Target, an OmpA family protein from an unclassified Shewanella: MRIFSVLLAFVAMSANASCLNGEHLGEVEFSINSSYFSGQGQQLLNQVNSPTASKASADGYLLLQFSAGLDTSDEKLKDYNKWLAQRRIERIKHYLTTQAFNAPIISRILTVENTQVRSVQLYWCPALAPDISLAE

Starting binder, a nanobody (VHH): DVQLQESGGGLVQAGGSLRLSCAASGSISGLDSVGWWRQAPGKEREFVARIPDDDFTYLADSVKGRFTISIDSAENTLALQMNRLKPEDTAVYYCFAEGEEEYWGQGTQVTVSS

Backbone model:
Amino acid sequence: MRIFSVLLAFVAMSANASCLNGEHLGEVEFSINSSYFSGQGQQLLNQVNSPTASKASADGYLLLQFSAGLDTSDEKLKDYNKWLAQRRIERIKHYLTTQAFNAPIISRILTVENTQVRSVQLYWCPALAPDISLAE
Amino acid sequence: DVQLQESGGGLVQAGGSLRLSCAASGSISGLDSVGWWRQAPGKEREFVARIPDDDFTYLADSVKGRFTISIDSAENTLALQMNRLKPEDTAVYYCFAEGEEEYWGQGTQVTVSS
């Protein structure tokens, strides 16, 4: 199921617009060179799966977004940063799965040149955001 | 389920070399990555080197050109060759593996005297 999340990075215009209006739930931070998150990140993920976040079980999906330093000519660094970004996202997905999170999860790795921020951003994105063109 | 044991630490003069070894109780080839971290007195644990499961090595900038990381698949061991050691390399060195969870060795002391 997770293959299509890579494809969304290309041209999901309506999905991008829908998620741009989504709710920012917070972020999970990582230490340099680590793919494991702290108890603070765990607390956020528990809140995302709480009964008070029951819109997570409604029409919508959870977006996990990470900016990775992939715009570099150093191929070893690029491969490492990509590998690490994938591990960070997978740890979050695994944790949510063990907590019986039951909404779709989409992940997105953004290519940037440099970043000092090592966090996965979490958004709740409505599955149905009427395109303005569809309203006509 | 994966137990790691380091060996090869000790006292060495600046400019010298040491080779650390890490024995694993389970197959290294089934893990997401294996590597080394270190912790100097009063400092947080810091990354040294890693071999992800796609078989390239990655080293921290502070040790590039001086340290080499390798796996001996036949012996199921991870090695760290440390050359041109500096006093700032003084630390407890931990073998580290990633799989379902984080797995850490007990550490081996490396002391570099000037």

The site on the target has a helical part, made up of Lys76, Leu77, Asp79, Tyr80, Trp83, Leu84, Arg87, Glu90, Arg91 and His94, and a loop running from Ile32 to Tyr36. The nanobody meets it with its three binding loops, CDR1, CDR2 and CDR3, and with part of its framework. Residues are numbered sequentially along each chain, without an antibody numbering scheme.

Every structure and every effect on binding here comes from computer modelling of the interface, and none has been measured. Each candidate makes one change to the current lead, the best design up to that point, and is compared with it.

## Candidate 1: position 33

Is changing the binder's serine 33 to valine predicted to strengthen or weaken binding to the target?

Prediction: It weakens binding. In the starting design, Ser33 of CDR1 rests against the target's Trp83. With valine, the binder has no reliable modelled placement, so its new contacts are unknown. A greasy side chain might seem a natural partner for tryptophan, but valine is branched and bulkier than serine, and there may be too little room for it. Serine stays.

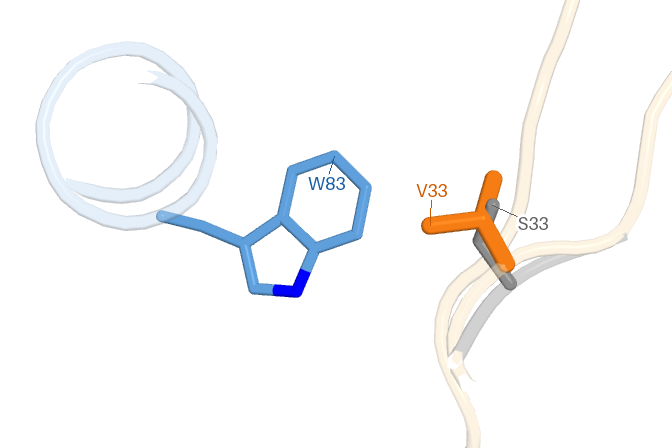
Serine 33 to valine, overlaid on the earlier design's pose beside target Trp83, with the old side chain gray, the new one orange and the target blue. The close-ups each come from a single predicted structure, whose polar contacts are dashed; the text goes by what most predictions agree on, which may be fewer bonds.

## Candidate 2: position 58

Does tyrosine 58 to alanine give this binder better affinity than the current lead has?

Prediction: No, poorer affinity. Tyr58 in CDR2 lies against the target's Leu77 and Tyr80, and the alanine version yields no dependable model of the complex. Cutting the ring back to a methyl group probably leaves this hydrophobic stretch of helix uncovered.

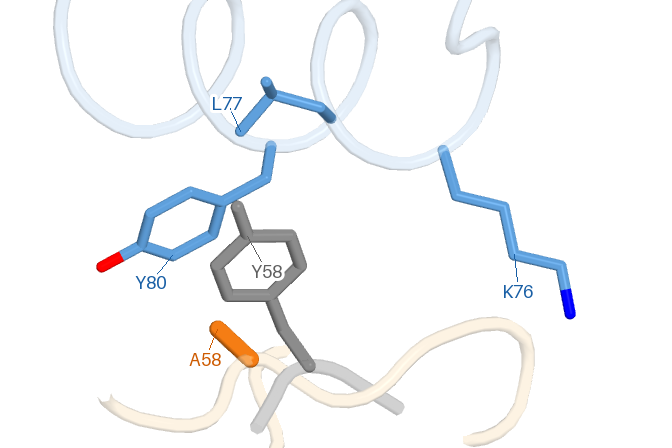
Tyrosine 58 to alanine, with target Lys76, Leu77 and Tyr80.

## Candidate 3: position 32

Is there any binding penalty from changing the binder's aspartate 32 to serine?

Prediction: Yes, a penalty. Asp32 in CDR1 forms salt bridges with the target's Arg87 and Arg91 and also nestles against Arg87. With serine, the binder's position becomes uncertain. A hydroxyl can hydrogen bond but cannot balance the arginines' positive charge, which is the likely cost.

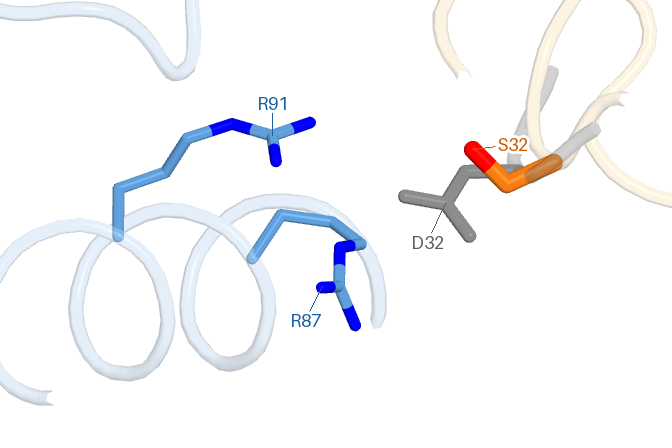
Aspartate 32 to serine, overlaid on the earlier design's pose, with target Arg87 and Arg91.

## Candidate 4: position 32

Would the binder's aspartate 32 to glutamine be a gain or a loss for binding?

Prediction: A loss. Glutamine is polar and reaches further than serine, yet it too leaves the complex without a trustworthy model. Neither replacement can form aspartate's salt bridges to the target's Arg87 and Arg91, which suggests that polarity is no substitute for negative charge here.

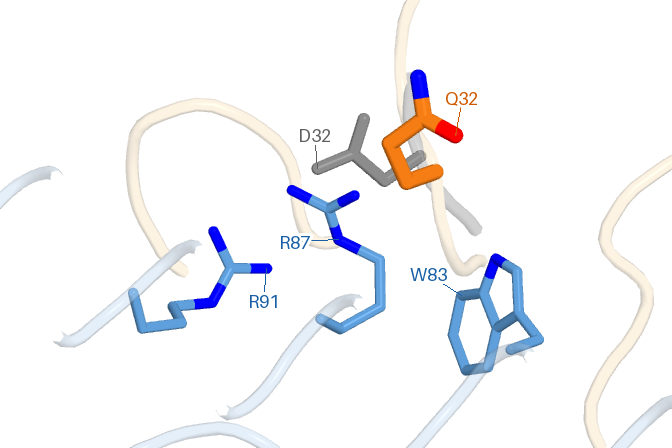
Aspartate 32 to glutamine, overlaid on the earlier design's pose, with target Trp83, Arg87 and Arg91.

## Candidate 5: position 58

Is the tyrosine 58 to methionine variant expected to bind more strongly or more weakly?

Prediction: More weakly. Tyrosine's fit against the target's Leu77 and Tyr80 gives way to an arrangement too uncertain to read. Methionine restores much of the hydrophobic bulk that alanine lacks, but its flexible chain may be a poor stand-in for a rigid, flat ring.

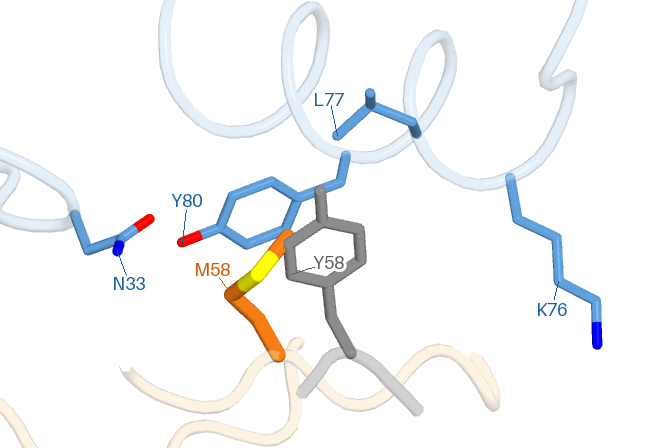
Tyrosine 58 to methionine, with target Asn33, Lys76, Leu77 and Tyr80.

## Candidate 6: position 58

Does tyrosine 58 to isoleucine improve on the current lead's affinity?

Prediction: No, affinity falls. Isoleucine is stiffer than methionine and strongly hydrophobic, but again no convincing binding geometry emerges. The target's Leu77 and Tyr80 seem to need a particular shape as well as a nonpolar surface. The binder keeps Tyr58.

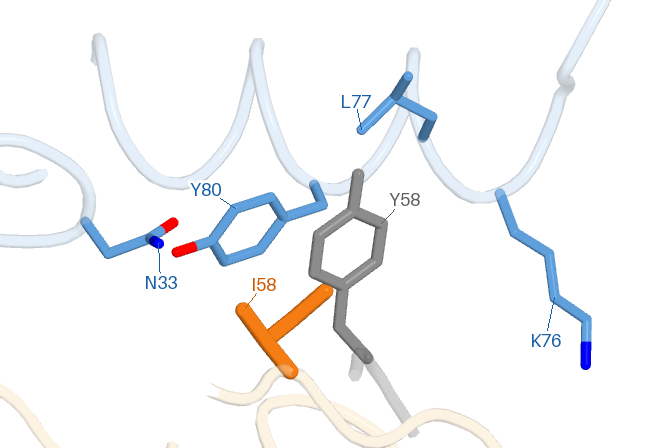
Tyrosine 58 to isoleucine, with target Asn33, Lys76, Leu77 and Tyr80.

## Candidate 7: position 102

Does glutamate 102 to threonine carry a binding penalty?

Prediction: Yes, it does. Glu102 in CDR3 leans on Tyr36 in the target's loop, with no salt bridge or hydrogen bond to the target. The threonine variant cannot be placed with confidence, so the contacts offer no explanation. One possibility is that a short, polar side chain covers the tyrosine ring less well than glutamate's methylene groups do.

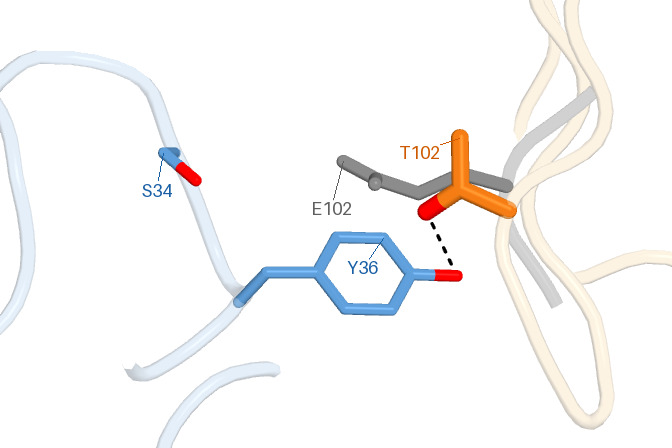
Glutamate 102 to threonine, with target Ser34 and Tyr36.

## Candidate 8: position 56

Would binding gain or lose from phenylalanine 56 to valine?

Prediction: It loses. Phe56 in CDR2 sits against the target's Asp79 and Tyr80, and with valine the modelled docking is unreliable. Valine keeps the nonpolar character but gives up reach and ring surface, both of which probably help the binder enclose target Tyr80.

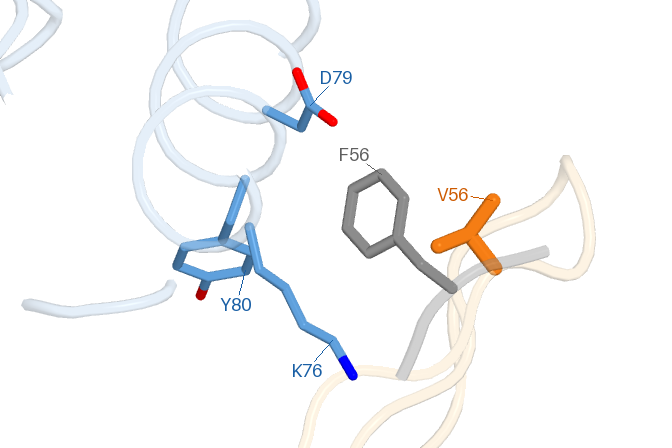
Phenylalanine 56 to valine, with target Lys76, Asp79 and Tyr80.

## Candidate 9: position 99

Is glycine 99 to methionine predicted to strengthen or weaken binding?

Prediction: It weakens binding. Gly99 in CDR3 hydrogen bonds through its backbone to the target's Arg91, while the methionine variant finds no well-defined position. Glycine allows backbone angles that other residues resist, so adding a side chain may distort the loop that presents this bond. The starting design remains the current lead.

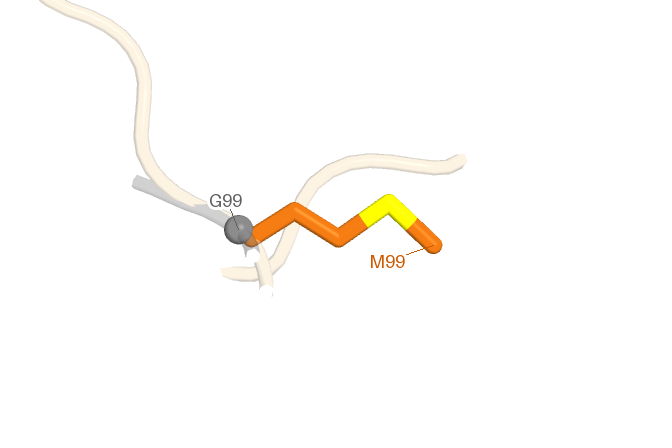
Glycine 99 to methionine, overlaid on the earlier design's pose, with no target residue near enough to be drawn.

## Candidate 10: position 102

Does glutamate 102 to proline give better affinity than the current lead has?

Prediction: Yes, better affinity. Proline lies against the target's Tyr36 just as glutamate does, and the binder's nearby Glu100 now also presses on target His94. Proline's nonpolar ring is a good partner for an aromatic face, and it may steady CDR3 too. Since threonine fares poorly here, removing the charge is apparently not enough by itself. Pro102 is carried forward in the new lead.

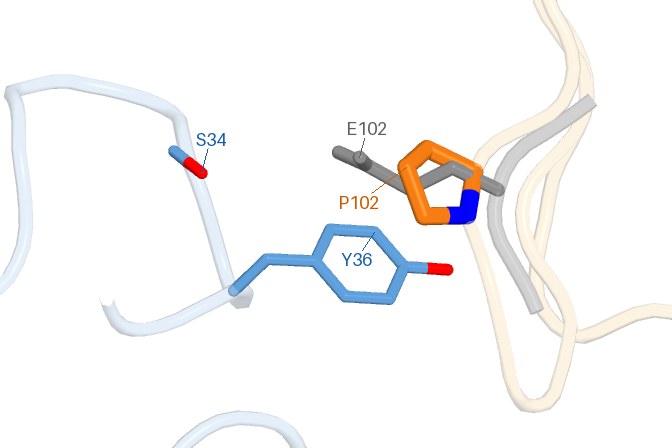
Glutamate 102 to proline, with target Ser34 and Tyr36.

## Candidate 11: position 32

Is there any binding penalty from the binder's aspartate 32 to isoleucine?

Prediction: Yes, a large one. In the current lead, Asp32 still bridges to the target's Arg87 and Arg91, whereas the isoleucine version gives no credible complex. Isoleucine offers the arginines neither a charge nor a side-chain hydrogen bond. Together with serine and glutamine, it points to the carboxylate as the feature that matters.

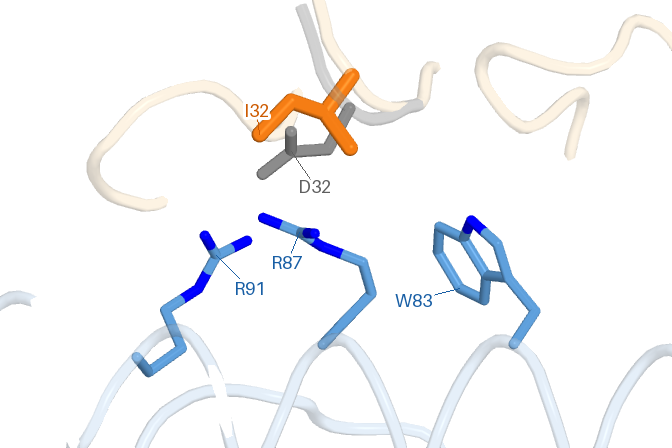
Aspartate 32 to isoleucine, overlaid on the earlier design's pose, with target Trp83, Arg87 and Arg91.

## Candidate 12: position 100

Would glutamate 100 to tyrosine be a gain or a loss for binding?

Prediction: A gain. Glu100 in CDR3 both hydrogen bonds to the target's His94 and rests against it. Tyrosine gives up the hydrogen bond but keeps the close contact, and the binder's Phe96 now meets target Tyr36. A broad ring against the histidine, along with that added aromatic contact, plausibly outweighs the lost bond. The lead now carries Tyr100 and Pro102.

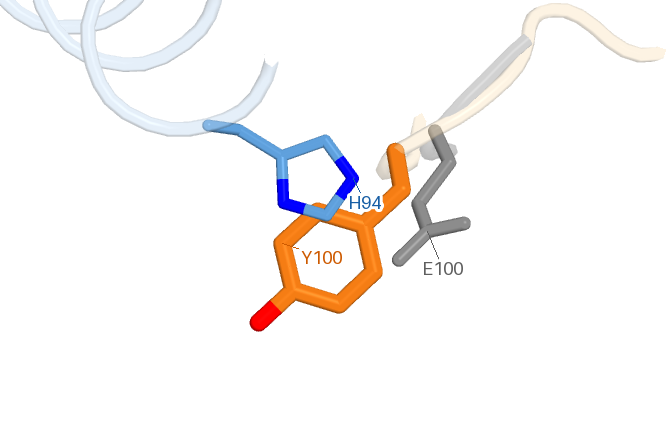
Glutamate 100 to tyrosine, with target His94.

## Candidate 13: position 102

Is the proline 102 to leucine variant expected to strengthen or weaken binding?

Prediction: Neither; binding stays about the same. Leucine takes over proline's contact with the target's Tyr36, although the binder's Phe96 loses touch with that residue. The tie suggests that nonpolar surface matters more at this position than proline's special backbone rigidity. The current lead keeps Pro102.

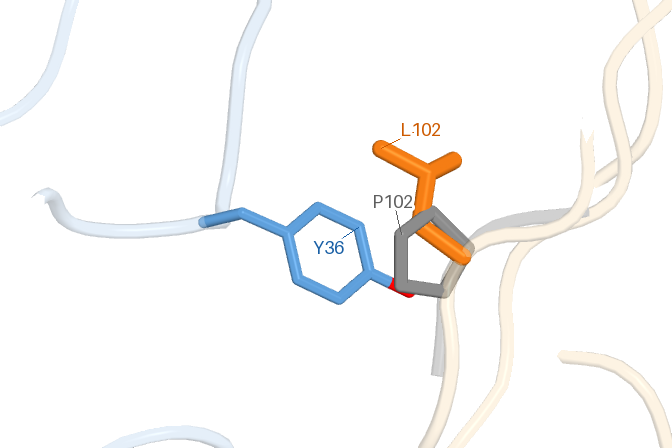
Proline 102 to leucine, with target Tyr36.

## Candidate 14: position 58

Does tyrosine 58 to histidine give this binder better affinity than the current lead has?

Prediction: No, about equal affinity. Histidine stays against the target's Tyr80 but no longer reaches Leu77. It is the only replacement so far that keeps a flat aromatic ring, so a ring beside Tyr80 may be the main requirement. That inference is tentative, because alanine, methionine and isoleucine are tested in the starting design and histidine in an improved one. Tyr58 stays.

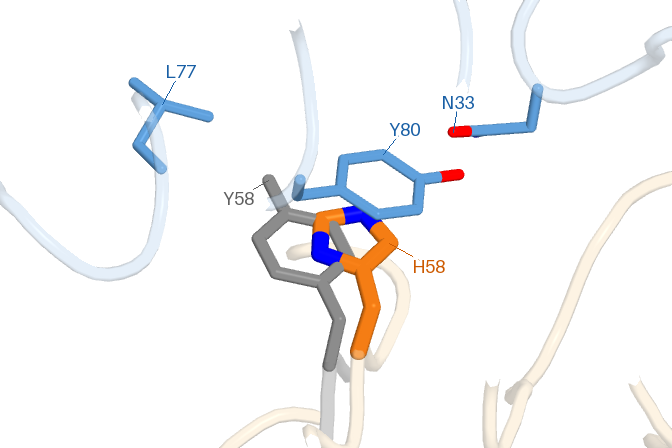
Tyrosine 58 to histidine, with target Asn33, Leu77 and Tyr80.

## Candidate 15: position 52

Does proline 52 to isoleucine come with a binding penalty?

Prediction: None; it brings a large bonus. Pro52 in CDR2 touches only Trp83 on the target, while isoleucine fits against both Tyr80 and Trp83. The binder's Tyr58 also picks up a contact with target Lys76. These aromatic residues lie about one helical turn apart, and a larger hydrophobic side chain probably fills the space between them more completely. Ile52 joins Tyr100 and Pro102 in the lead.

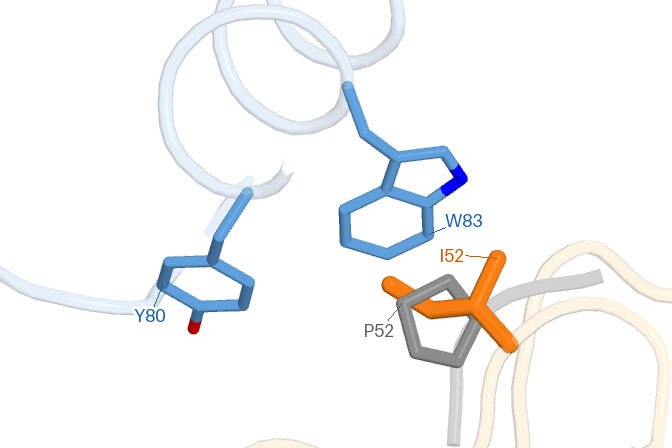
Proline 52 to isoleucine, with target Tyr80 and Trp83.

## Candidate 16: position 102

Would proline 102 to aspartate be a gain or a loss for binding?

Prediction: A large loss. Locally the change looks attractive. Aspartate keeps proline's contact with the target's Tyr36, adds a hydrogen bond to it and forms a salt bridge with target Arg91, while the binder's Trp104 also reaches Tyr36.

The damage appears elsewhere. The binder's Asp32 loses its salt bridge to Arg91 and its snug fit against Arg87, and the binder's Arg50 loses its hydrogen bond to target Tyr80. The new carboxylate may compete with Asp32 for Arg91 and shift the interface, and partly burying a charge beside a ring is costly in itself. Pro102 is retained.

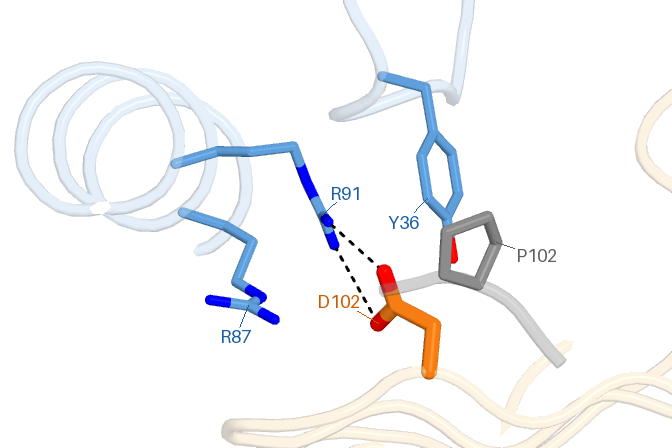
Proline 102 to aspartate, with target Tyr36, Arg87 and Arg91.

## The resulting design

The best design overall is candidate 15, which combines proline 52 to isoleucine, glutamate 100 to tyrosine and glutamate 102 to proline. It is predicted to bind far better than the starting nanobody, and its interface is modelled with confidence.

Final sequence: DVQLQESGGGLVQAGGSLRLSCAASGSISGLDSVGWWRQAPGKEREFVARIIDDDFTYLADSVKGRFTISIDSAENTLALQMNRLKPEDTAVYYCFAEGYEPYWGQGTQVTVSS

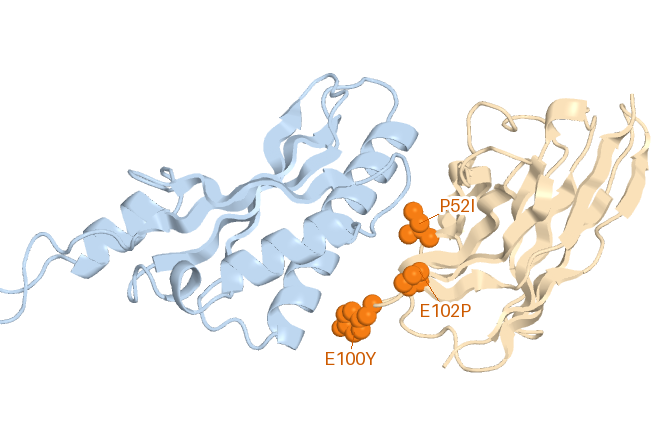
The whole final complex, with the target pale blue, the binder pale orange and the side chains that differ from the start shown as orange spheres.

## What this target wants from a binder

Around the target's Tyr80 and Trp83, the predictions favor close-fitting hydrophobic and aromatic side chains: isoleucine at binder position 52, phenylalanine at 56 and a ring at 58, where tyrosine and histidine do about equally well. The binder's small Ser33 suits its place beside Trp83. The target's Arg87 and Arg91 call for the negative charge of binder Asp32.

In CDR3, the predictions favor glycine at 99, whose backbone bonds to target Tyr36 and Arg91 in the final model, tyrosine at 100 against target His94, and nonpolar proline or leucine at 102 against Tyr36. The binder's Trp37, Phe47 and Arg50 all meet the target's Asn33, but no candidate tests their importance.

The predictions argue against neutralizing binder position 32, replacing the rings at 56 or 58 with nonaromatic side chains, adding bulk at 33 or 99, and putting a short polar or acidic residue at 102. A new salt bridge can accompany much poorer predicted binding when established contacts are lost, so each change is best judged across the whole interface.